# Designing a Minibinder against Ribosome-Binding Factor A

The target is ribosome-binding factor A from Bacteroidota.

Target sequence: MDSRRQQKIGMLMKEEFSSLLNKDYKVLFGKGLISVTNVKVTSDLSIARFYLSIFNVEDKEETLKRFRELTAEFRGKLGGKLRHQLRKIPEFEFYIDETLDYVFHMEQVLKDLKKE

Starting minibinder, the first incumbent: SSRRDALAEGLREFLERHPDKTIEELIELFQDHKEKLRVMREEADDDDEDERKRLLKMINALDTQIEILEEIRAQ

Backbone model:
Amino acid sequence: MDSRRQQKIGMLMKEEFSSLLNKDYKVLFGKGLISVTNVKVTSDLSIARFYLSIFNVEDKEETLKRFRELTAEFRGKLGGKLRHQLRKIPEFEFYIDETLDYVFHMEQVLKDLKKE
Amino acid sequence: SSRRDALAEGLREFLERHPDKTIEELIELFQDHKEKLRVMREEADDDDEDERKRLLKMINALDTQIEILEEIRAQ
Repeated sequence: MDSRRQQKIGMLMKEEFSSLLNKDYKVLFGKGLISVTNVKVTSDLSIARFYLSIFNVEDKEETLKRFRELTAEFRGKLGGKLRHQLRKIPEFEFYIDETLDYVFHMEQVLKDLKKE
Repeated sequence: SSRRDALAEGLREFLERHPDKTIEELIELFQDHKEKLRVMREEADDDDEDERKRLLKMINALDTQIEILEEIRAQ
């Protein structure tokens, strides 16, 4: 069970990172739709795990790799924005959230069955 | 209908396999992506009928999933 502080930091980072992507990195992903679905911070507050819904891209693993390559830049920008609220910015980890993939796959499977 | 029932069963099964996710989190995710798809569709070239049609189909699919999630929550 996450502490109140872990939950607050996770929500804060989710909101700020979502804003950063929408303002400064929208062009990087072209027609891709990228959402931060959750940010979970470890109990010692040393790691922030960002869960990303990546949709409408040709290669999700390449997109995830680009996020990982930009980690230092992201930490710098979020650290600057959050310096009055966090003593130390956590290390970042990025993961794919496959919820939308499951939903659209399920829709397609049911559509294909009705054709037959 | 039987298609809607199958979609509801699939969503319940997904939620059972992912106890860390809540119905509210799924509704929020689907609403967020639906809005992004709407903006993308509004910004698409009028001449790109296939893209605009594809985006509309995805928006409608998310609408249906949100309705089903709301029904599951009301139970």

Every structure and every outcome below is computed by a model; none has been measured in an experiment.

## 1. L29K

According to the structural model, the substitution L29K strongly decreases binding to the target, so the starting design remains the incumbent. L29 sits on the binder's second helix, where its side chain rests against T37, T99 and L100 of the target. With K29 the model no longer places the binder with confidence, so no replacement contacts can be read. A likely reason is that lysine brings a positive charge to a spot where leucine offered a nonpolar surface.

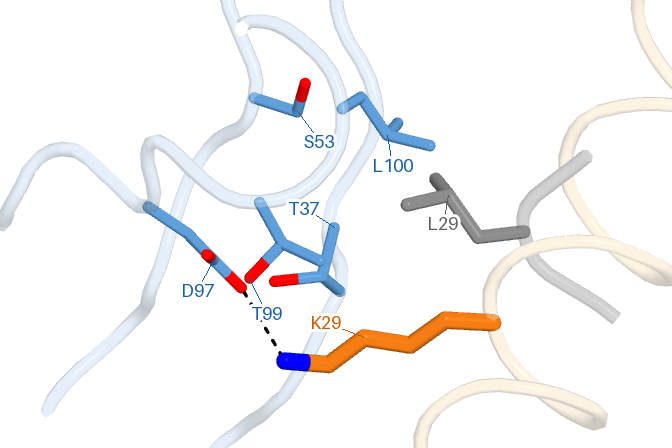
Close-up of L29K with target residues T37, S53, D97, T99 and L100; the old side chain is gray, the new one orange and the target blue. In every panel, a dashed line is a polar contact in that particular model; the text counts only contacts that most of the models share.

## 2. F14Y

The interaction made by the F14Y variant is predicted to keep the strength of the incumbent, which stays in place. F14, on the binder's first helix, lies against T99 and Y102 of the target. Y14 keeps both contacts and adds a hydrogen bond to T99. Tyrosine preserves the aromatic ring, which probably explains why the exchange is tolerated; the extra hydrogen bond brings no predicted gain here.

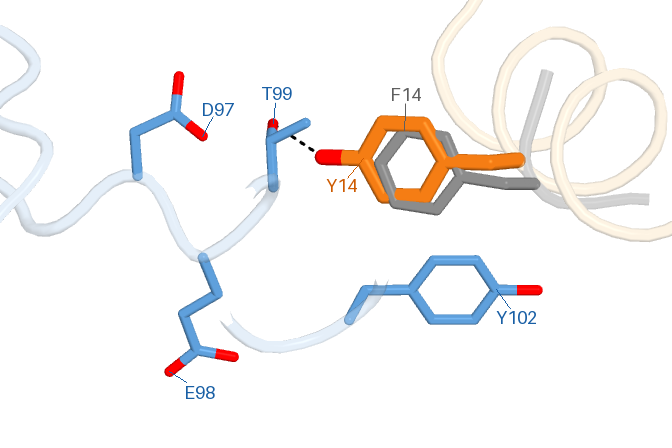
Close-up of F14Y with target residues D97, E98, T99 and Y102.

## 3. H33F

Predicted binding of the target after H33F remains comparable, and the incumbent is unchanged. H33 is on the binder's second helix. It touches L33, S35 and L100 of the target and hydrogen-bonds to S35 and S53. F33 gives up those hydrogen bonds but reaches L33, F55, L100 and F104. The likely reading is a trade: polar contacts are lost, nonpolar ones are gained, and the two roughly balance.

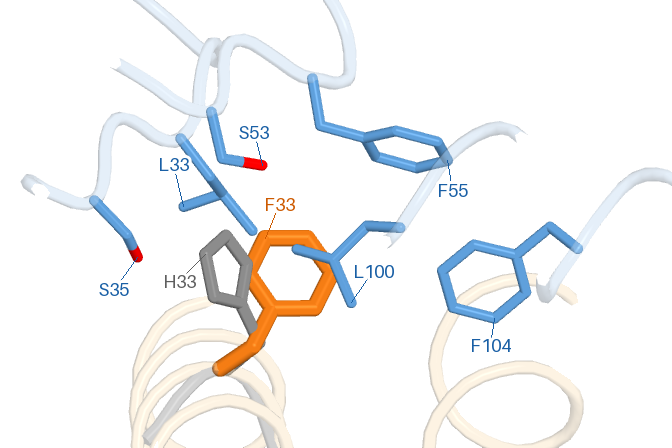
Close-up of H33F with target residues L33, S35, S53, F55, L100 and F104.

## 4. M58Q

According to the structural model, M58Q greatly increases binding to the target, and this variant becomes the new incumbent. Position 58 is on the binder's third helix. Both M58 and its replacement Q58 lie against F55 and F104 of the target, so the direct contacts look the same. Elsewhere, binder H33 gains contact with F55, while R54 loses its hydrogen bond to N56 and A61 loses contact with F104. These changes do not explain so large a predicted gain. What can be said is that a polar, uncharged side chain is accepted beside these two target phenylalanines.

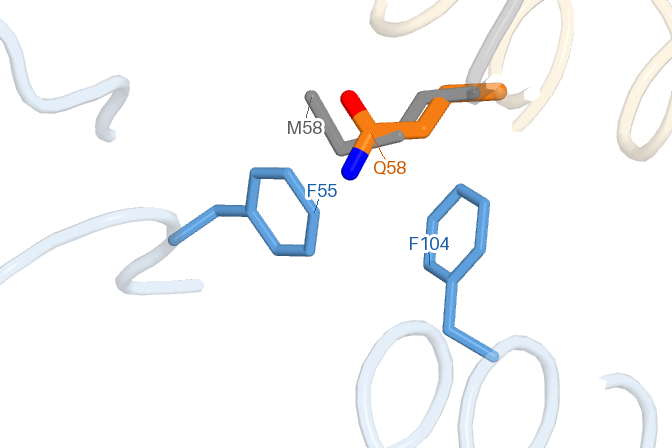
Close-up of M58Q with target residues F55 and F104.

## 5. G10Q

The interaction made by the G10Q variant is predicted to lose much of its strength against the incumbent, which is kept. G10, on the binder's first helix, has almost no side chain; its backbone hydrogen-bonds to Y102 of the target. Q10 hydrogen-bonds to Y102 through its side chain instead and also touches M106. Binder R17 gains a hydrogen bond to Y102 and H33 a contact with F104, but L7 loses M106 and E107, and F30 loses T99. The added bulk at position 10 probably disturbs neighboring contacts that matter more than the ones it creates.

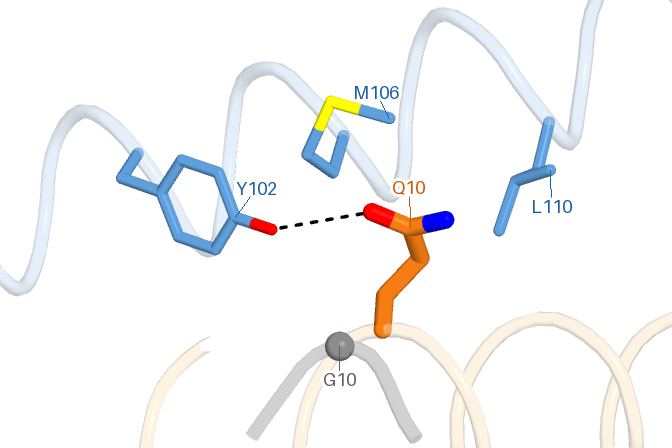
Close-up of G10Q with target residues Y102, M106 and L110.

## 6. F30Y, D32Q, H33Y and R54N

Predicted binding of the target after F30Y, D32Q, H33Y and R54N together deteriorates sharply, and the incumbent stands. Three of these binder residues are on the second helix: F30 covers T99, L100 and V103 of the target, D32 hydrogen-bonds to S35, and H33 touches L33, F55 and L100. R54, on the third helix, is only marginally near N56. The model gives the variant no reliable placement, so the new contacts are unknown. Since the four substitutions arrive together, the loss cannot be assigned to any one of them.

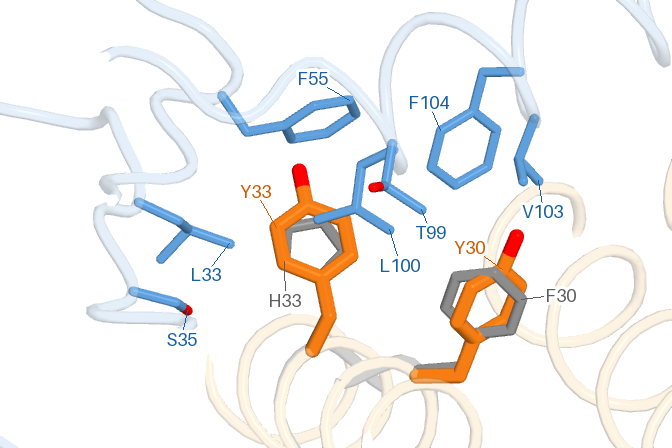
Close-up of F30Y and H33Y, with the variant laid onto the earlier design's pose and target residues L33, S35, F55, T99, L100, V103 and F104.

## 7. K57R

According to the structural model, K57R leaves binding to the target essentially unaffected, and the incumbent does not change. K57, on the binder's third helix, lies at the margin of the interface near K111 of the target. R57 comes close to the same lysine. Both side chains are positively charged, as is K111, so the substitution probably changes little of consequence: one mildly unfavorable neighbor replaces another.

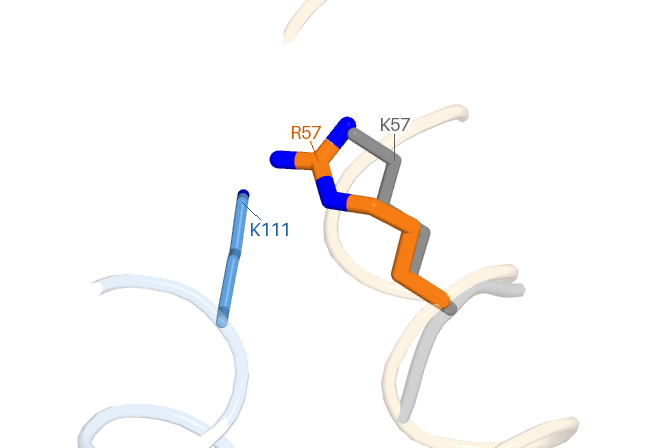
Close-up of K57R with target residue K111.

## 8. F30V

The interaction made by the F30V variant is predicted to be far weaker than that of the incumbent, which remains. F30 is on the binder's second helix, against T99, L100 and V103 of the target. With V30 the model finds no dependable binding arrangement. Valine is nonpolar too, so polarity is not the issue; the likelier cause is size, since valine is much smaller and has no aromatic ring.

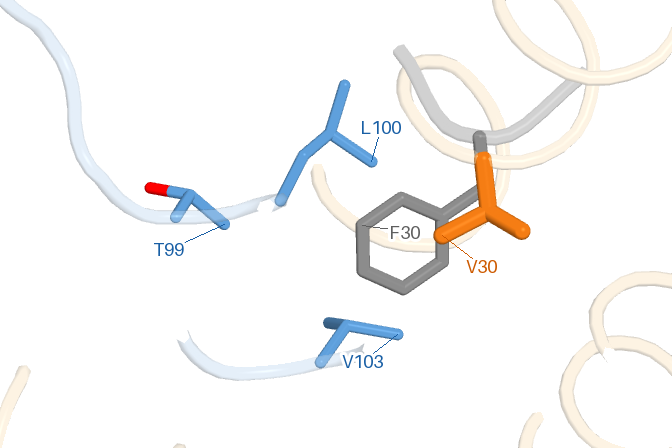
Close-up of F30V with target residues T99, L100 and V103.

## 9. F14V

Predicted binding of the target after F14V deteriorates badly, leaving the incumbent in place. F14 of the binder again starts in contact with T99 and Y102 of the target, and V14 leaves the model without a trustworthy pose. Set beside F14Y, which holds its ground, this suggests that position 14 needs a large aromatic side chain and that being nonpolar is not enough.

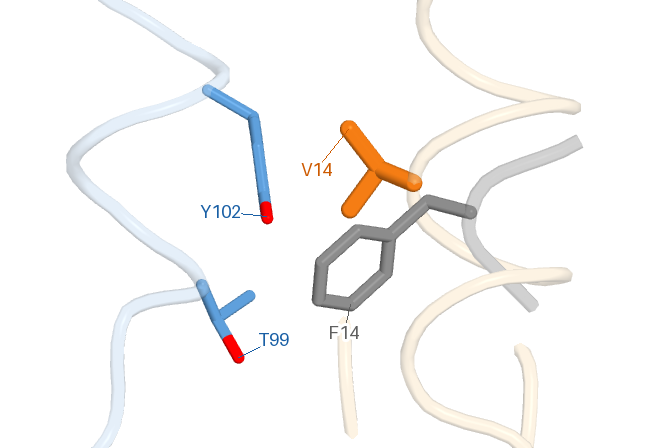
Close-up of F14V with target residues T99 and Y102.

## 10. L7V

According to the structural model, L7V strongly decreases binding to the target, and the incumbent is retained. L7, on the binder's first helix, fits against M106, E107 and L110 of the target. V7 remains near all three, but only just. The substitution removes a single carbon from the side chain, and that shorter reach is the probable reason the contacts thin out.

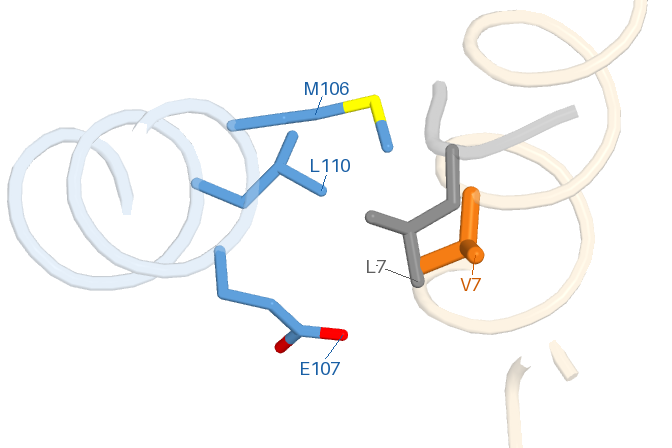
Close-up of L7V with target residues M106, E107 and L110.

## 11. R3Y

The interaction made by the R3Y variant is predicted to gain strength over the incumbent, and the variant takes its place. R3, near the start of the binder's first helix, forms a salt bridge with E107 of the target. Y3 replaces it with a hydrogen bond to E107 and touches L110, K111 and K114. Binder L11 also gains M106 and H33 gains F104, while Q65 loses its hydrogen bond to E107. The broader contact of the aromatic side chain may more than repay the lost charge pairing.

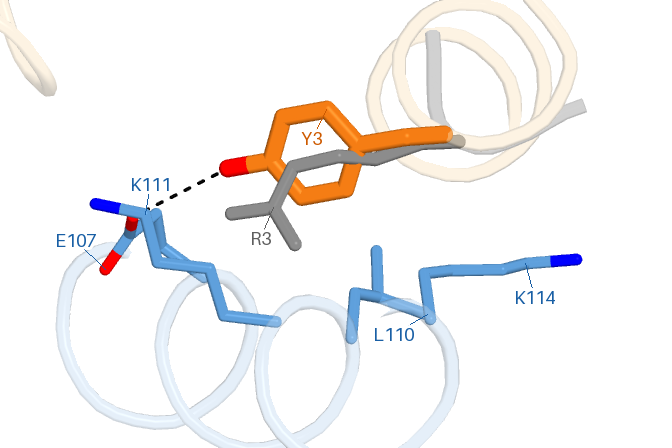
Close-up of R3Y with target residues E107, L110, K111 and K114.

## 12. A61F

Predicted binding of the target after A61F improves, and this variant becomes the incumbent. A61, on the binder's third helix, touches only E107 of the target. F61 reaches V103, F104 and E107. There are costs elsewhere: Y3 loses its hydrogen bond to E107 and its contact with K111, and L7 loses E107. The larger nonpolar surface set against V103 and F104 plausibly outweighs them.

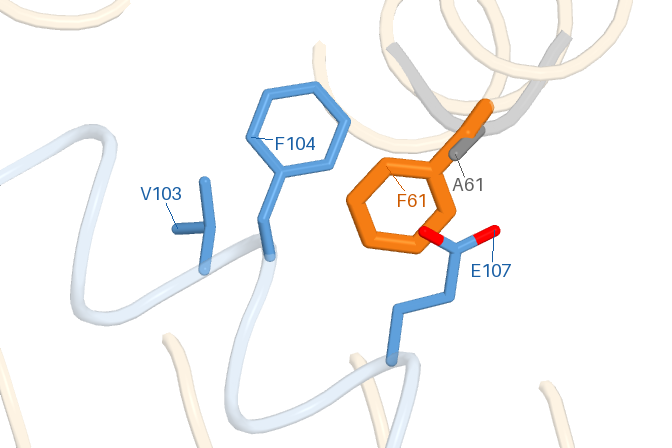
Close-up of A61F with target residues V103, F104 and E107.

## 13. F14Y, L29I, K57R and Q65L

According to the structural model, F14Y, L29I, K57R and Q65L together increase binding to the target, and the variant is the new incumbent. Y14 keeps T99 and Y102 of the target and adds hydrogen bonds to T99, one of them to its backbone. I29 touches T37, T99 and L100, just as L29 did. R57 lies near the like-charged K111, and L65 rests firmly on V103, where Q65 was marginal. F14Y and K57R were each neutral alone on earlier incumbents, but the gain here cannot be credited to any single substitution.

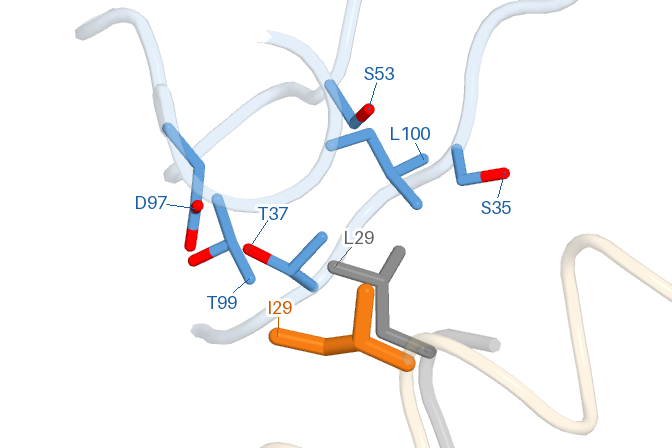
Close-up of L29I with target residues S35, T37, S53, D97, T99 and L100.

## 14. A6D, L7E, F30W and M40A

The interaction made by the A6D, L7E, F30W and M40A variant is predicted to lose a great deal of strength against the incumbent, which is kept. Before the change, binder A6 touches L110 of the target, L7 touches M106 and L110, F30 covers T99, L100 and V103, and M40 rests on L33. Afterwards the model settles on no credible pose. Placing two negative charges opposite nonpolar target side chains is a plausible contributor, but the trial does not separate the four effects.

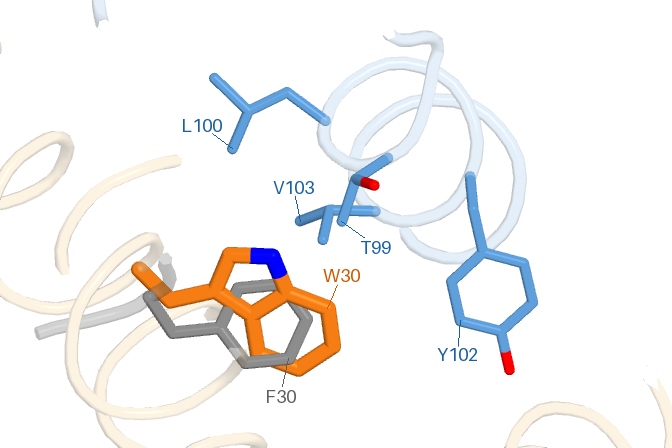
Close-up of F30W with target residues T99, L100, Y102 and V103.

## 15. A6Q

Predicted binding of the target after A6Q remains comparable, so the incumbent holds. A6, on the binder's first helix, touches L110 of the target, and Q6 does the same. Glutamine is larger and polar but carries no charge, and this site apparently has room for it.

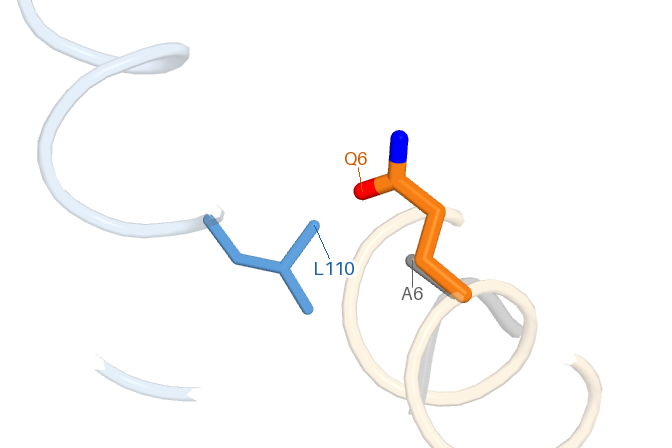
Close-up of A6Q with target residue L110.

## 16. A6L, Y14E, L37P and L62A

According to the structural model, A6L, Y14E, L37P and L62A together strongly decrease binding to the target, and the incumbent survives. In it, binder A6 touches L110 of the target, Y14 contacts T99 and Y102 and hydrogen-bonds to T99, L37 is marginal to L33, and L62 lies against F104. None of these contacts can be traced in the variant, whose pose is uncertain. Proline tends to disrupt helices, so L37P in the second helix may contribute, but the blame remains shared.

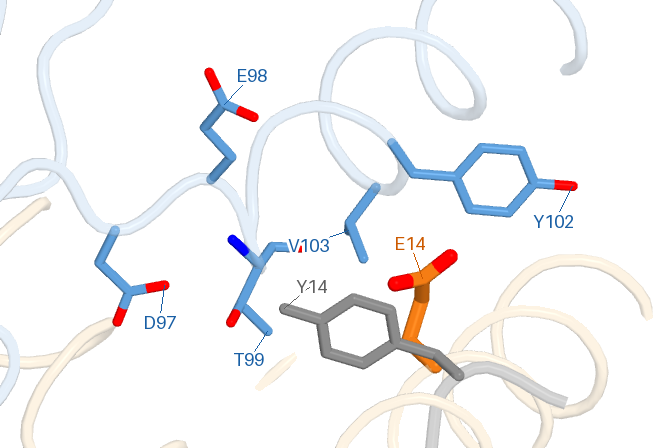
Close-up of Y14E with target residues D97, E98, T99, Y102 and V103.

## The overall best design

The best design is the variant from trial 13, carrying Y3, Y14, I29, R57, Q58, F61 and L65. It is predicted to bind far better than the starting design.

Final binder sequence: SSYRDALAEGLREYLERHPDKTIEELIEIFQDHKEKLRVMREEADDDDEDERKRLLRQINFLDTLIEILEEIRAQ

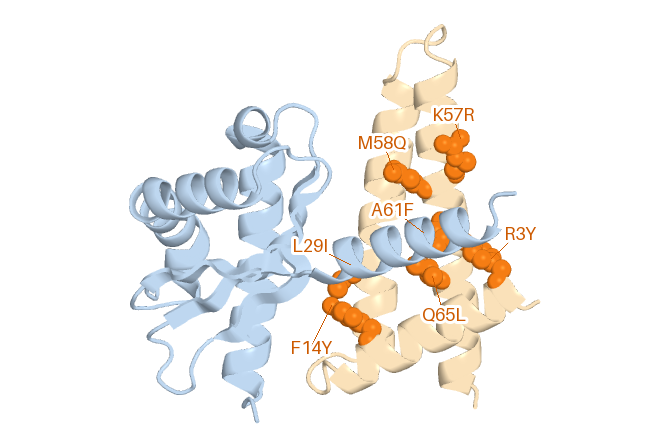
The whole final complex, with the target in pale blue, the binder in pale orange and the side chains that differ from the start as orange spheres.

## What this target wants from a binder

The predictions favor a binder that covers the target's nonpolar helical surface, from T99 and L100 through V103 and F104 to M106 and L110, with well-sized side chains. Binder position 14 wants an aromatic residue: phenylalanine and tyrosine both serve, valine does not. Position 30 favors phenylalanine over valine; tyrosine and tryptophan appear only in failed combinations, so they remain unjudged. Position 7 favors leucine, and even valine is too short. Position 29 accepts leucine, and isoleucine within a successful combination, but not lysine.

On the third helix, phenylalanine at 61 is favored over alanine, and glutamine at 58 over methionine, though the contacts do not show why. Leucine at 65 is promising but untested alone. Tyrosine at 3 is favored over arginine, while glycine at 10 is best left small. Positions 6, 33 and 57 are more forgiving: alanine or glutamine, histidine or phenylalanine, and lysine or arginine, respectively, score alike in the predictions.

Around this core, the final model shows polar links from the binder to the target: D20 with K40, K21 with D97, E28 with K14, and D32 and K36 with S35. None was tested by itself, so keeping them is a cautious choice. What to avoid is clearest where single substitutions speak: a charge at 29, shortened side chains at 7, 14 and 30, and added bulk at 10.